# A nanobody on an SRPBCC family protein: notes on the interface

## The covered surface

The nanobody covers a patch of a bacterial SRPBCC family protein formed mainly by one stretch of helix and two loops, with small contributions from neighbouring strands. Proteins of this family share a fold built around a largely hydrophobic cavity, and the sequence shown may be a single domain. Structures and binding changes alike were predicted by computation, and no measurement has confirmed them.

Target sequence: MDDGFAHITSVHSSCMPEKAFARLSDLSQLTDWNFNLKEIQMMGENLARGVLKLNGESILIRLSMDQEMRILHFHLGNSMDSLIPRIMIRVLSHSFQGESTTGCVITMIAWKVAGMDEERWRGLKAAHEYEILQIKAILESKEC

Starting nanobody: EVQLVESGGGLVQAGGSLRLSCVASGITLLSKFMAWYRQPPGNERDWVATIFFGSTYYADSVKGRFTVSRDNAKNTLYLQMNSLEPEDTATYYCWDILNDIWGQGTLVTVSS

Predicted complex (target, then binder):
């Protein structure tokens, strides 16, 4: 069955929402959790060049964010004129009744590129299931 | 603790062929996201080929000559290298990208 144009993964974290947002918005540390980047070089505020593990090719990454809603949009492309939205992450504050701890729910949406090979898309969806757990691990191993 | 072990390297004449193998120690299954890299003498590691689930990708310098494949029954990753050139001389490494495990390498020497 065709799953449409997006894949959604989500995880709960005990990390404070603002710290989780700050950590995930730092492009210079993207290789710590992103499954497909092996190198990253900052080119300016919220813009970087990365090297893909998949095929060794270079790619541009631009991050747009809404700090109030804690939304991160990652745009990818081969040039500044070809950047398209590929990943969105939302950090949503979450607390449990009867507990004194605060946490968040982290939701990641990955968008399928038009014309992408179905086997490649199937692999990306599986890899993103791994990636969301890496995000949780990174956030819970640091000052949160 | 899991290690990857490459084998099949050796000395070969230009124009010849070799098949490299990569296996995991113990009972660990190789992930679906694997790559071959090579390190020529005195140089940094260069990407050679990637297998990502059912898709394969190759560096321009090896496209058409090298083939990466996987035998799930044997839990083994292969690199078939044909039409070898002296510039292919290097230590070849397999990398399990999702598990982030590298092998120790196997040396391939291509003589002219």
């Amino acid at each position: 069955m065709d799953d449409g144009f997006a894949h959604i993964t989500s995880v709960h974290s005990s990390c404070m929402p603002e710290k989780a947002f700050a950590r995930l918005s730092d492009l210079s540390q993207l290789t710590d959790w992103n499954f497909n980047l092996k190198e990253i070089q900052m080119m300016g505020e919220n813009l970087a060049r990365g090297v893909l593990k998949l095929n060794g090719e270079s790619i541009l990454i631009r991050l747009s964010m809404d700090q109030e809603m804690r939304i991160l949009h990652f745009h990818l492309g081969n040039s500044m004129d070809s950047l398209i939205p590929r990943i969105m992450i939302r950090v949503l504050s979450h607390s449990f009744q009867g507990e004194s701890t605060t946490g968040c729910v982290i939701t990641m949406i990955a968008w399928k590129v038009a014309g992408m090979d179905e086997e490649r898309w199937r692999g990306l969806k599986a890899a993103h299931e791994y990636e969301i757990l890496q995000i949780k691990a990174i956030l819970e191993s640091k000052e949160c | 603790e899991v290690q990857l072990v490459e084998s099949g390297g050796g000395l070969v004449q230009a124009g010849g062929s070799l098949r490299l193998s990569c296996v995991a120690s113990g009972i660990t299954l190789l992930s679906k996201f694997m790559a071959w890299y090579r390190q020529p003498p005195g140089n940094e590691r260069d990407w050679v080929a990637t297998i990502f689930f059912g898709s394969t990708y190759y560096a321009d310098s090896v496209k058409g000559r090298f083939t990466v494949s996987r035998d799930n029954a044997k839990n083994t990753l292969y690199l078939q290298m044909n039409s070898l050139e002296p510039e292919d001389t290097a230590t070849y490494y397999c990398w399990d990208i999702l598990n982030d495990i590298w092998g120790q390498g196997t040396l391939v020497t291509v003589s002219s």

Residues are numbered sequentially along each chain, not by an antibody scheme.

On the target, the loop residues F35, K53 and L54 offered mostly greasy contacts with some positive charge from K53. The helix offered E119 at one end, then G123, L124, A126, A127 and Y130. In the starting model, the binder's CDR2 did most of the work. Its F52 and F53 packed against the helix, the T50 side chain hydrogen-bonded to the backbone of L54, and Y57 also packed on L54. From CDR1, F33 covered F35, K53 and L54. The framework residue W47 met N55 and G56, while W95, I97 and L98 of CDR3 reached K38, K53 and Y130.

## CDR2 against L54

The first candidate carried one CDR2 substitution, Y57L, and its predicted affinity increased by a large margin. In the starting design, the binder's Y57 packed only on the target's L54. Leucine kept that contact and added packing on R120. Elsewhere, W47 gained a hydrogen bond to the backbone of L54, while W95 lost its packing on K53. A likely reason is that a nonpolar side chain suits L54 better than tyrosine with its polar hydroxyl. Y57L was carried forward.

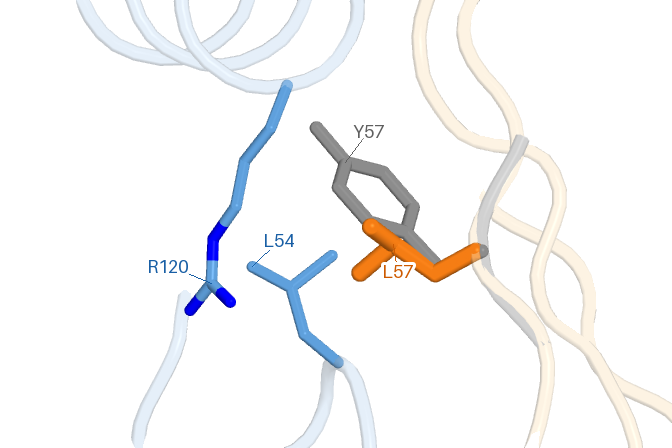
Close-up of Y57L beside L54 and R120 of the target, with the old binder laid onto the new pose; the old side chain is gray, the new one orange and the target's residues blue. Throughout, dashed lines are the polar contacts of just the one model drawn; the description keeps to bonds found in a majority of the models.

The next candidate combined T50L and F53Q, both in CDR2, and was predicted to bind far worse than the best design so far. T50 had held the backbone of L54 through its side chain, and F53 had packed on A126, A127 and Y130. The model gave no dependable placement for either replacement. Both exchanges plausibly mismatch polarity: leucine cannot hydrogen-bond through its side chain, and glutamine brings a polar amide to a mostly nonpolar site. The pair does not show which change mattered more. Neither was kept.

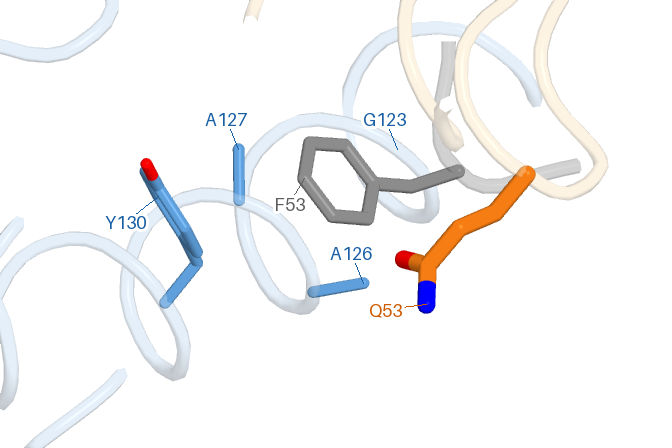
Close-up of F53Q, laid onto the earlier design's pose, with G123, A126, A127 and Y130 of the target.

T50Y was then tried alone, and the result was a large predicted loss. The threonine it replaced is small, yet it both packed on L54 and hydrogen-bonded to that residue's backbone. The tyrosine could not be placed reliably. Tyrosine also has a hydroxyl, so its much greater size is the likelier problem. Threonine stayed.

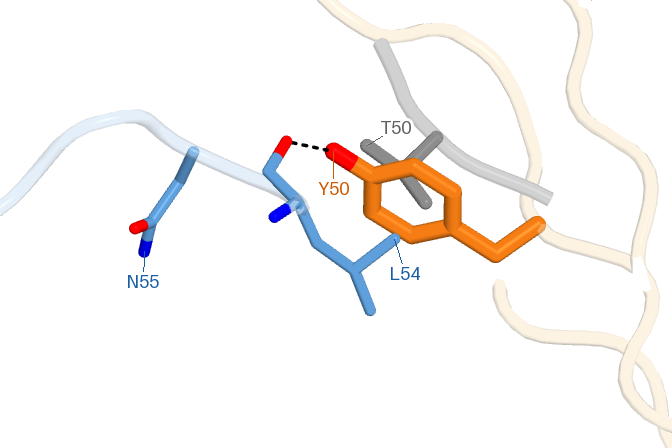
Close-up of T50Y with L54 and N55 of the target.

## Around E119, K53 and F35

A candidate with G54K in CDR2 and W95Y in CDR3 was inferior by the score, and by a wide margin. Both original residues made only marginal contact in the best design so far, G54 with E119 and W95 with K38 and K53. Neither new side chain had a trustworthy position in the model. A lysine near the acidic E119 might have been expected to help, so the contacts do not explain the size of the loss, nor do they divide it between the two substitutions. Both were dropped.

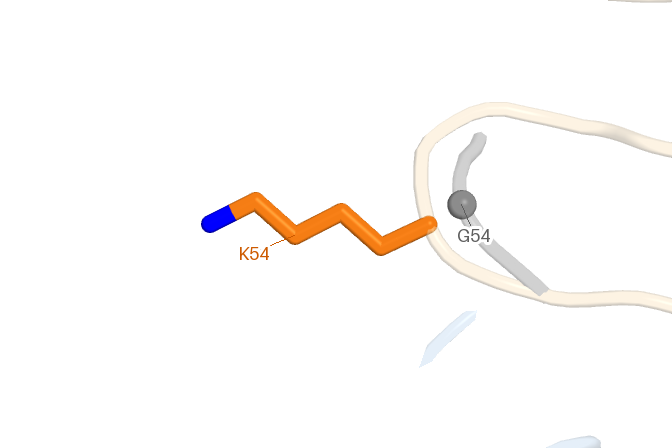
Close-up of G54K, with no target residue close enough to be drawn.

F33P, in CDR1, was predicted to be strongly deleterious. F33 had packed on F35, K53 and L54 of the target, joining the two loops in one contact area. No reliable pose emerged for the proline. It is smaller and has no aromatic ring, which probably leaves much of that greasy surface uncovered. The best design so far kept F33.

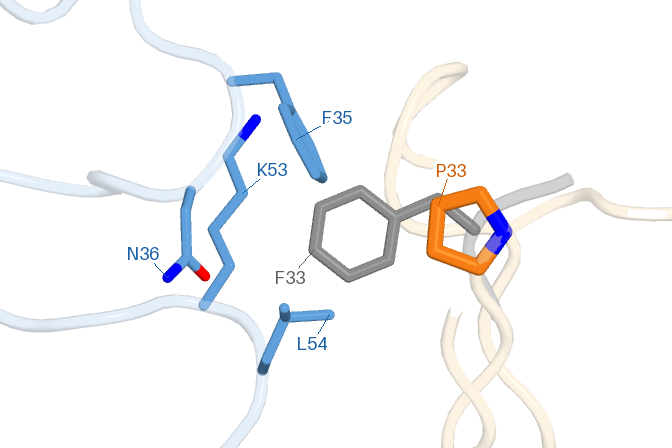
Close-up of F33P with F35, N36, K53 and L54 of the target.

## CDR2 along the helix from E119 to Y130

G54D and L57V were introduced together, and predicted affinity decreased sharply. Before the change, G54 lay at the edge of contact with E119, and L57 packed on L54 and R120. The model was unsure where both new residues belonged. One possible reason is charge, since an aspartate near E119 sets two acids close together. Valine is also shorter than leucine, and the combination cannot tell the two effects apart. Neither substitution was carried forward.

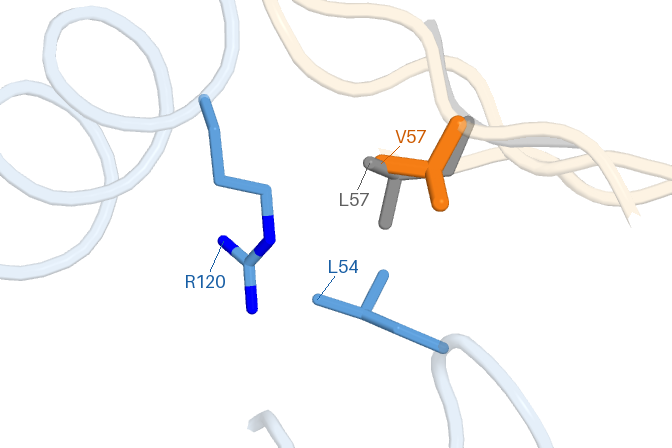
Close-up of L57V with L54 and R120 of the target.

The single substitution F53Y brought a large predicted loss. The phenylalanine it replaced packed on A126, A127 and Y130 of the helix. Tyrosine keeps the ring and adds one hydroxyl, yet its position could not be modelled with confidence. The added polar group may be poorly suited to this mainly nonpolar site. F53 was retained.

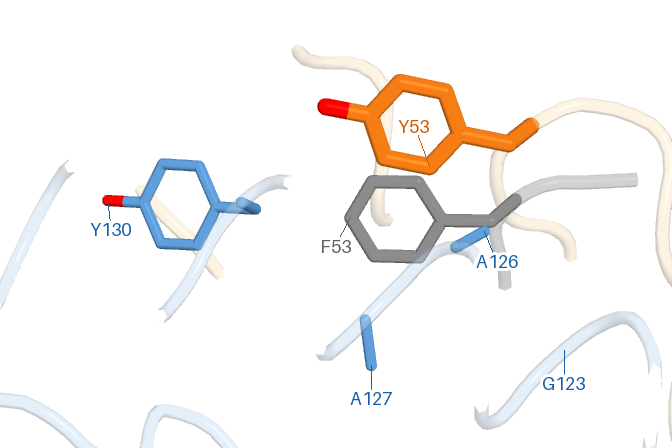
Close-up of F53Y with G123, A126, A127 and Y130 of the target.

S55A and L57I, two neighbouring CDR2 substitutions, were tested as a pair, and the candidate was predicted to bind far better than the best design so far. The S55 side chain had hydrogen-bonded to the backbone of E119 and G123; alanine gave up those bonds and kept only packing on E119. Isoleucine held the same two partners as leucine, L54 and R120. The listed contacts therefore do not account for the gain, and the credit cannot be assigned to either change. Both A55 and I57 were carried forward.

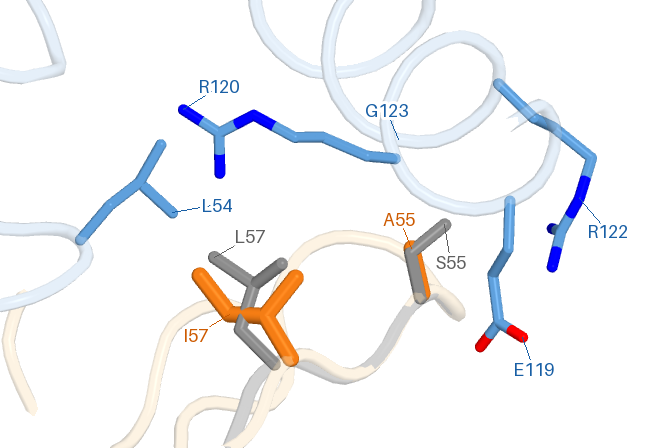
Close-up of S55A and L57I with L54, E119, R120, R122 and G123 of the target.

A55D in CDR2 came together with L98P in CDR3, and the candidate was far inferior by the score. A55 had packed on E119, and L98 on Y130. Neither replacement settled into a dependable pose. Repulsion between the new aspartate and E119 is a reasonable suspicion, although the proline may have done as much harm. The best design so far was unchanged.

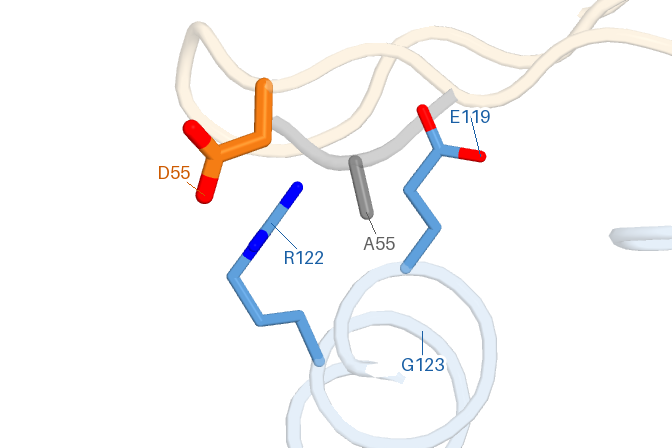
Close-up of A55D with E119, R122 and G123 of the target.

G54A, tried alone, was predicted to be highly deleterious. In the best design so far, the backbone of G54 hydrogen-bonded to R122. With alanine that bond disappeared, leaving only a marginal contact with E119. Alanine adds just a methyl group, so the result suggests that there is little room for any side chain here. Glycine stayed.

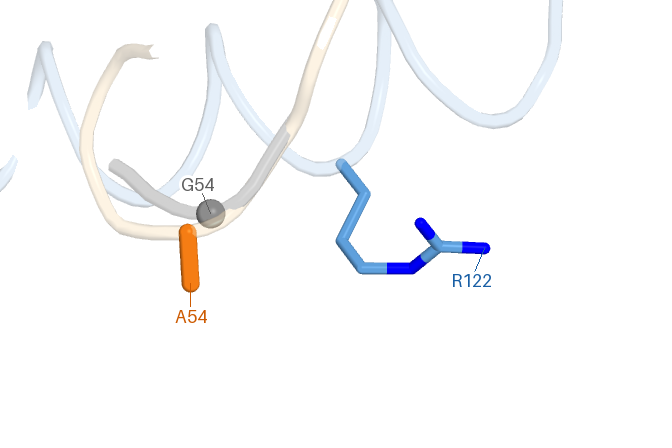
Close-up of G54A with R122 of the target.

With F53I, predicted affinity fell by a large amount. The residue replaced was again the phenylalanine packed on A126, A127 and Y130. Isoleucine is nonpolar too, but the model found no convincing place for it. This points to the flat aromatic ring, and not greasiness alone, as what the site favors. F53 remained.

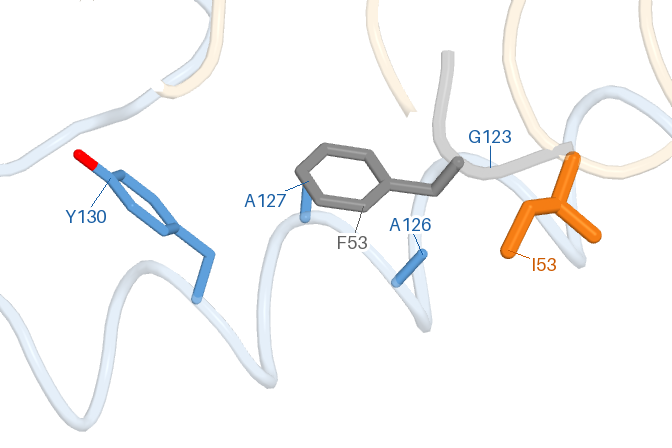
Close-up of F53I with G123, A126, A127 and Y130 of the target.

F52Y and T56A, both in CDR2, were combined in one candidate, which was predicted to bind much worse. F52 had packed on L54, R120, G123 and L124. Tyrosine kept L54 and G123, and its side chain gained a hydrogen bond to the backbone of R120. T56 had bonded to E119 through both its backbone and its side chain, and alanine held no steady contact with the target. New packing on F35 by F53 and L98 did not compensate in the prediction. Losing the bonds to E119 is a plausible cause, but F52Y cannot be cleared. Neither substitution was adopted.

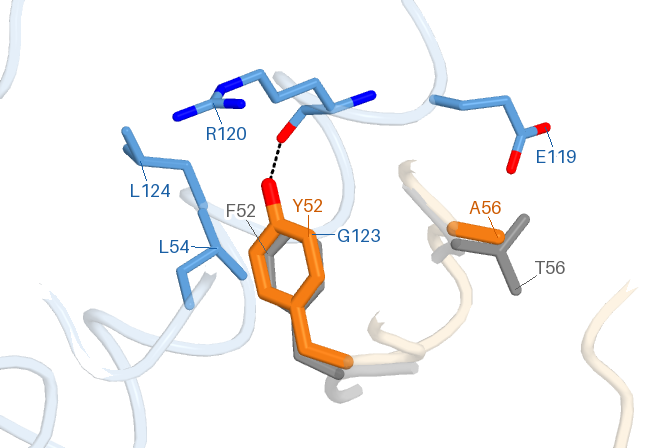
Close-up of F52Y and T56A with L54, E119, R120, G123 and L124 of the target.

## From L54 and R120 to Y130

I57Y put a tyrosine back at position 57, now beside A55, and was predicted to be strongly deleterious. I57 had packed on L54 and R120; the tyrosine reached only L54. Its neighbours changed as well: F53 lost its packing on A127 and Y130, and T56 lost its backbone hydrogen bond to E119, while F52 gained A127. As with Y57L, the comparison suggests that an aliphatic side chain matches this spot better than a larger, partly polar ring. I57 was kept.

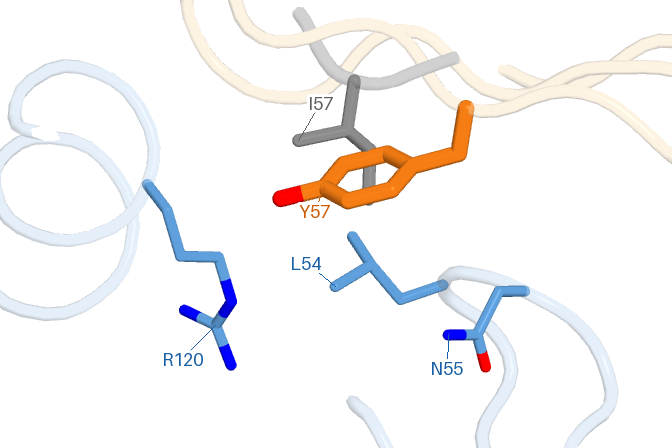
Close-up of I57Y with L54, N55 and R120 of the target.

F53R was another single substitution, and it gave a large predicted loss. It replaced the ring on A126, A127 and Y130 with a long, charged chain that the model could not place with confidence. A positive charge has little to gain from the alanines, which may be why it fared poorly. F53 stayed in the best design so far.

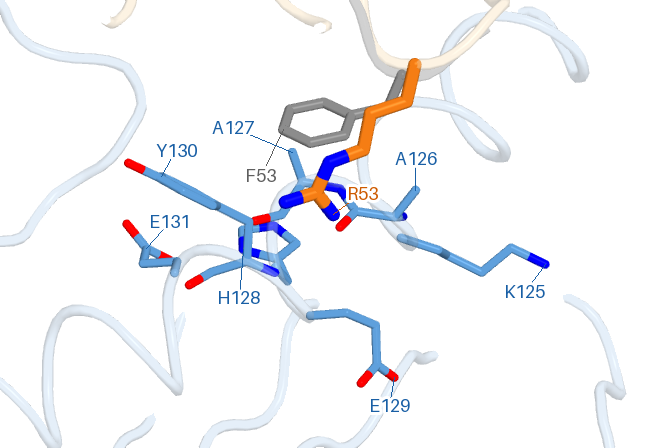
Close-up of F53R, laid onto the earlier design's pose, with K125, A126, A127, H128, E129, Y130 and E131 of the target.

L98W, in CDR3, was predicted to bind worse, a clear loss though not among the large ones. Leucine had packed on Y130, and tryptophan packed on the same residue. The contact list thus shows no reason for the drop; the greater bulk of tryptophan may fit less well. L98 was retained.

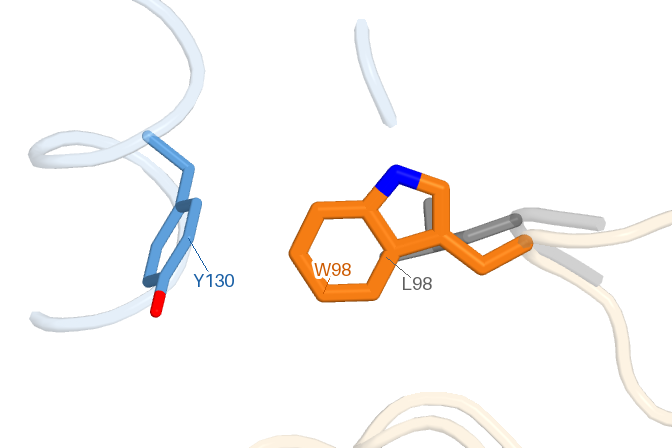
Close-up of L98W with Y130 of the target.

The best design overall was therefore the one carrying S55A and Y57I relative to the start, with a large predicted gain over it and a confidently modelled interface.

Final nanobody: EVQLVESGGGLVQAGGSLRLSCVASGITLLSKFMAWYRQPPGNERDWVATIFFGATIYADSVKGRFTVSRDNAKNTLYLQMNSLEPEDTATYYCWDILNDIWGQGTLVTVSS

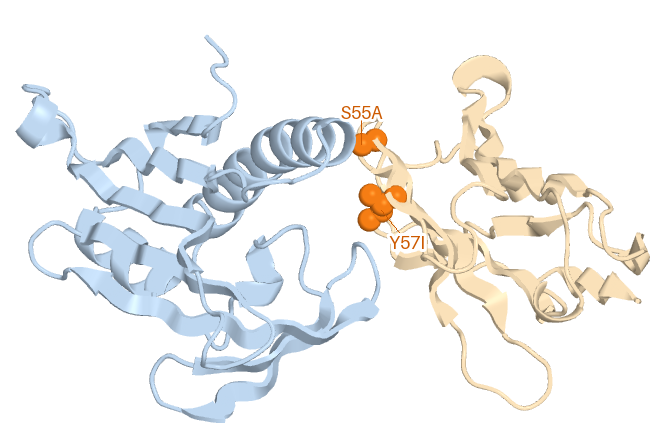
The whole final complex, with the target pale blue, the binder pale orange and the side chains that differ from the start shown as orange spheres.

## What this target wants from a binder

The predictions favor a CDR2 that is greasy where it meets L54 and the helix, and sparing with bulk and charge elsewhere. Position 53 is the most thoroughly tested. It favors phenylalanine over A126, A127 and Y130; tyrosine, isoleucine and arginine each lost heavily alone, and glutamine did so alongside T50L. Position 57 favors leucine or isoleucine against L54 and R120. Tyrosine was predicted to be worse in both comparisons, while valine was seen only together with G54D.

Position 54 favors glycine. Alanine alone was enough for a large predicted loss, and lysine and aspartate also failed, though each had a partner substitution. Position 50 favors threonine, small and able to hydrogen-bond to the backbone of L54. Tyrosine failed there alone, and leucine failed in a pair.

Other lessons are less certain. Alanine at position 55 is compatible with the best design, but its own contribution was never isolated. Acidic side chains near E119 look unwise, on evidence from paired substitutions only. F52 and T56 are best left alone until they are tested separately. In CDR1, an aromatic residue at position 33 appears to suit F35, K53 and L54, although proline was the only alternative tried. In CDR3, leucine at position 98 is favored against Y130: tryptophan was worse alone, and proline was tried only with A55D. W47 and I97 also touch the target in the final model, but they were never varied, so their importance remains open.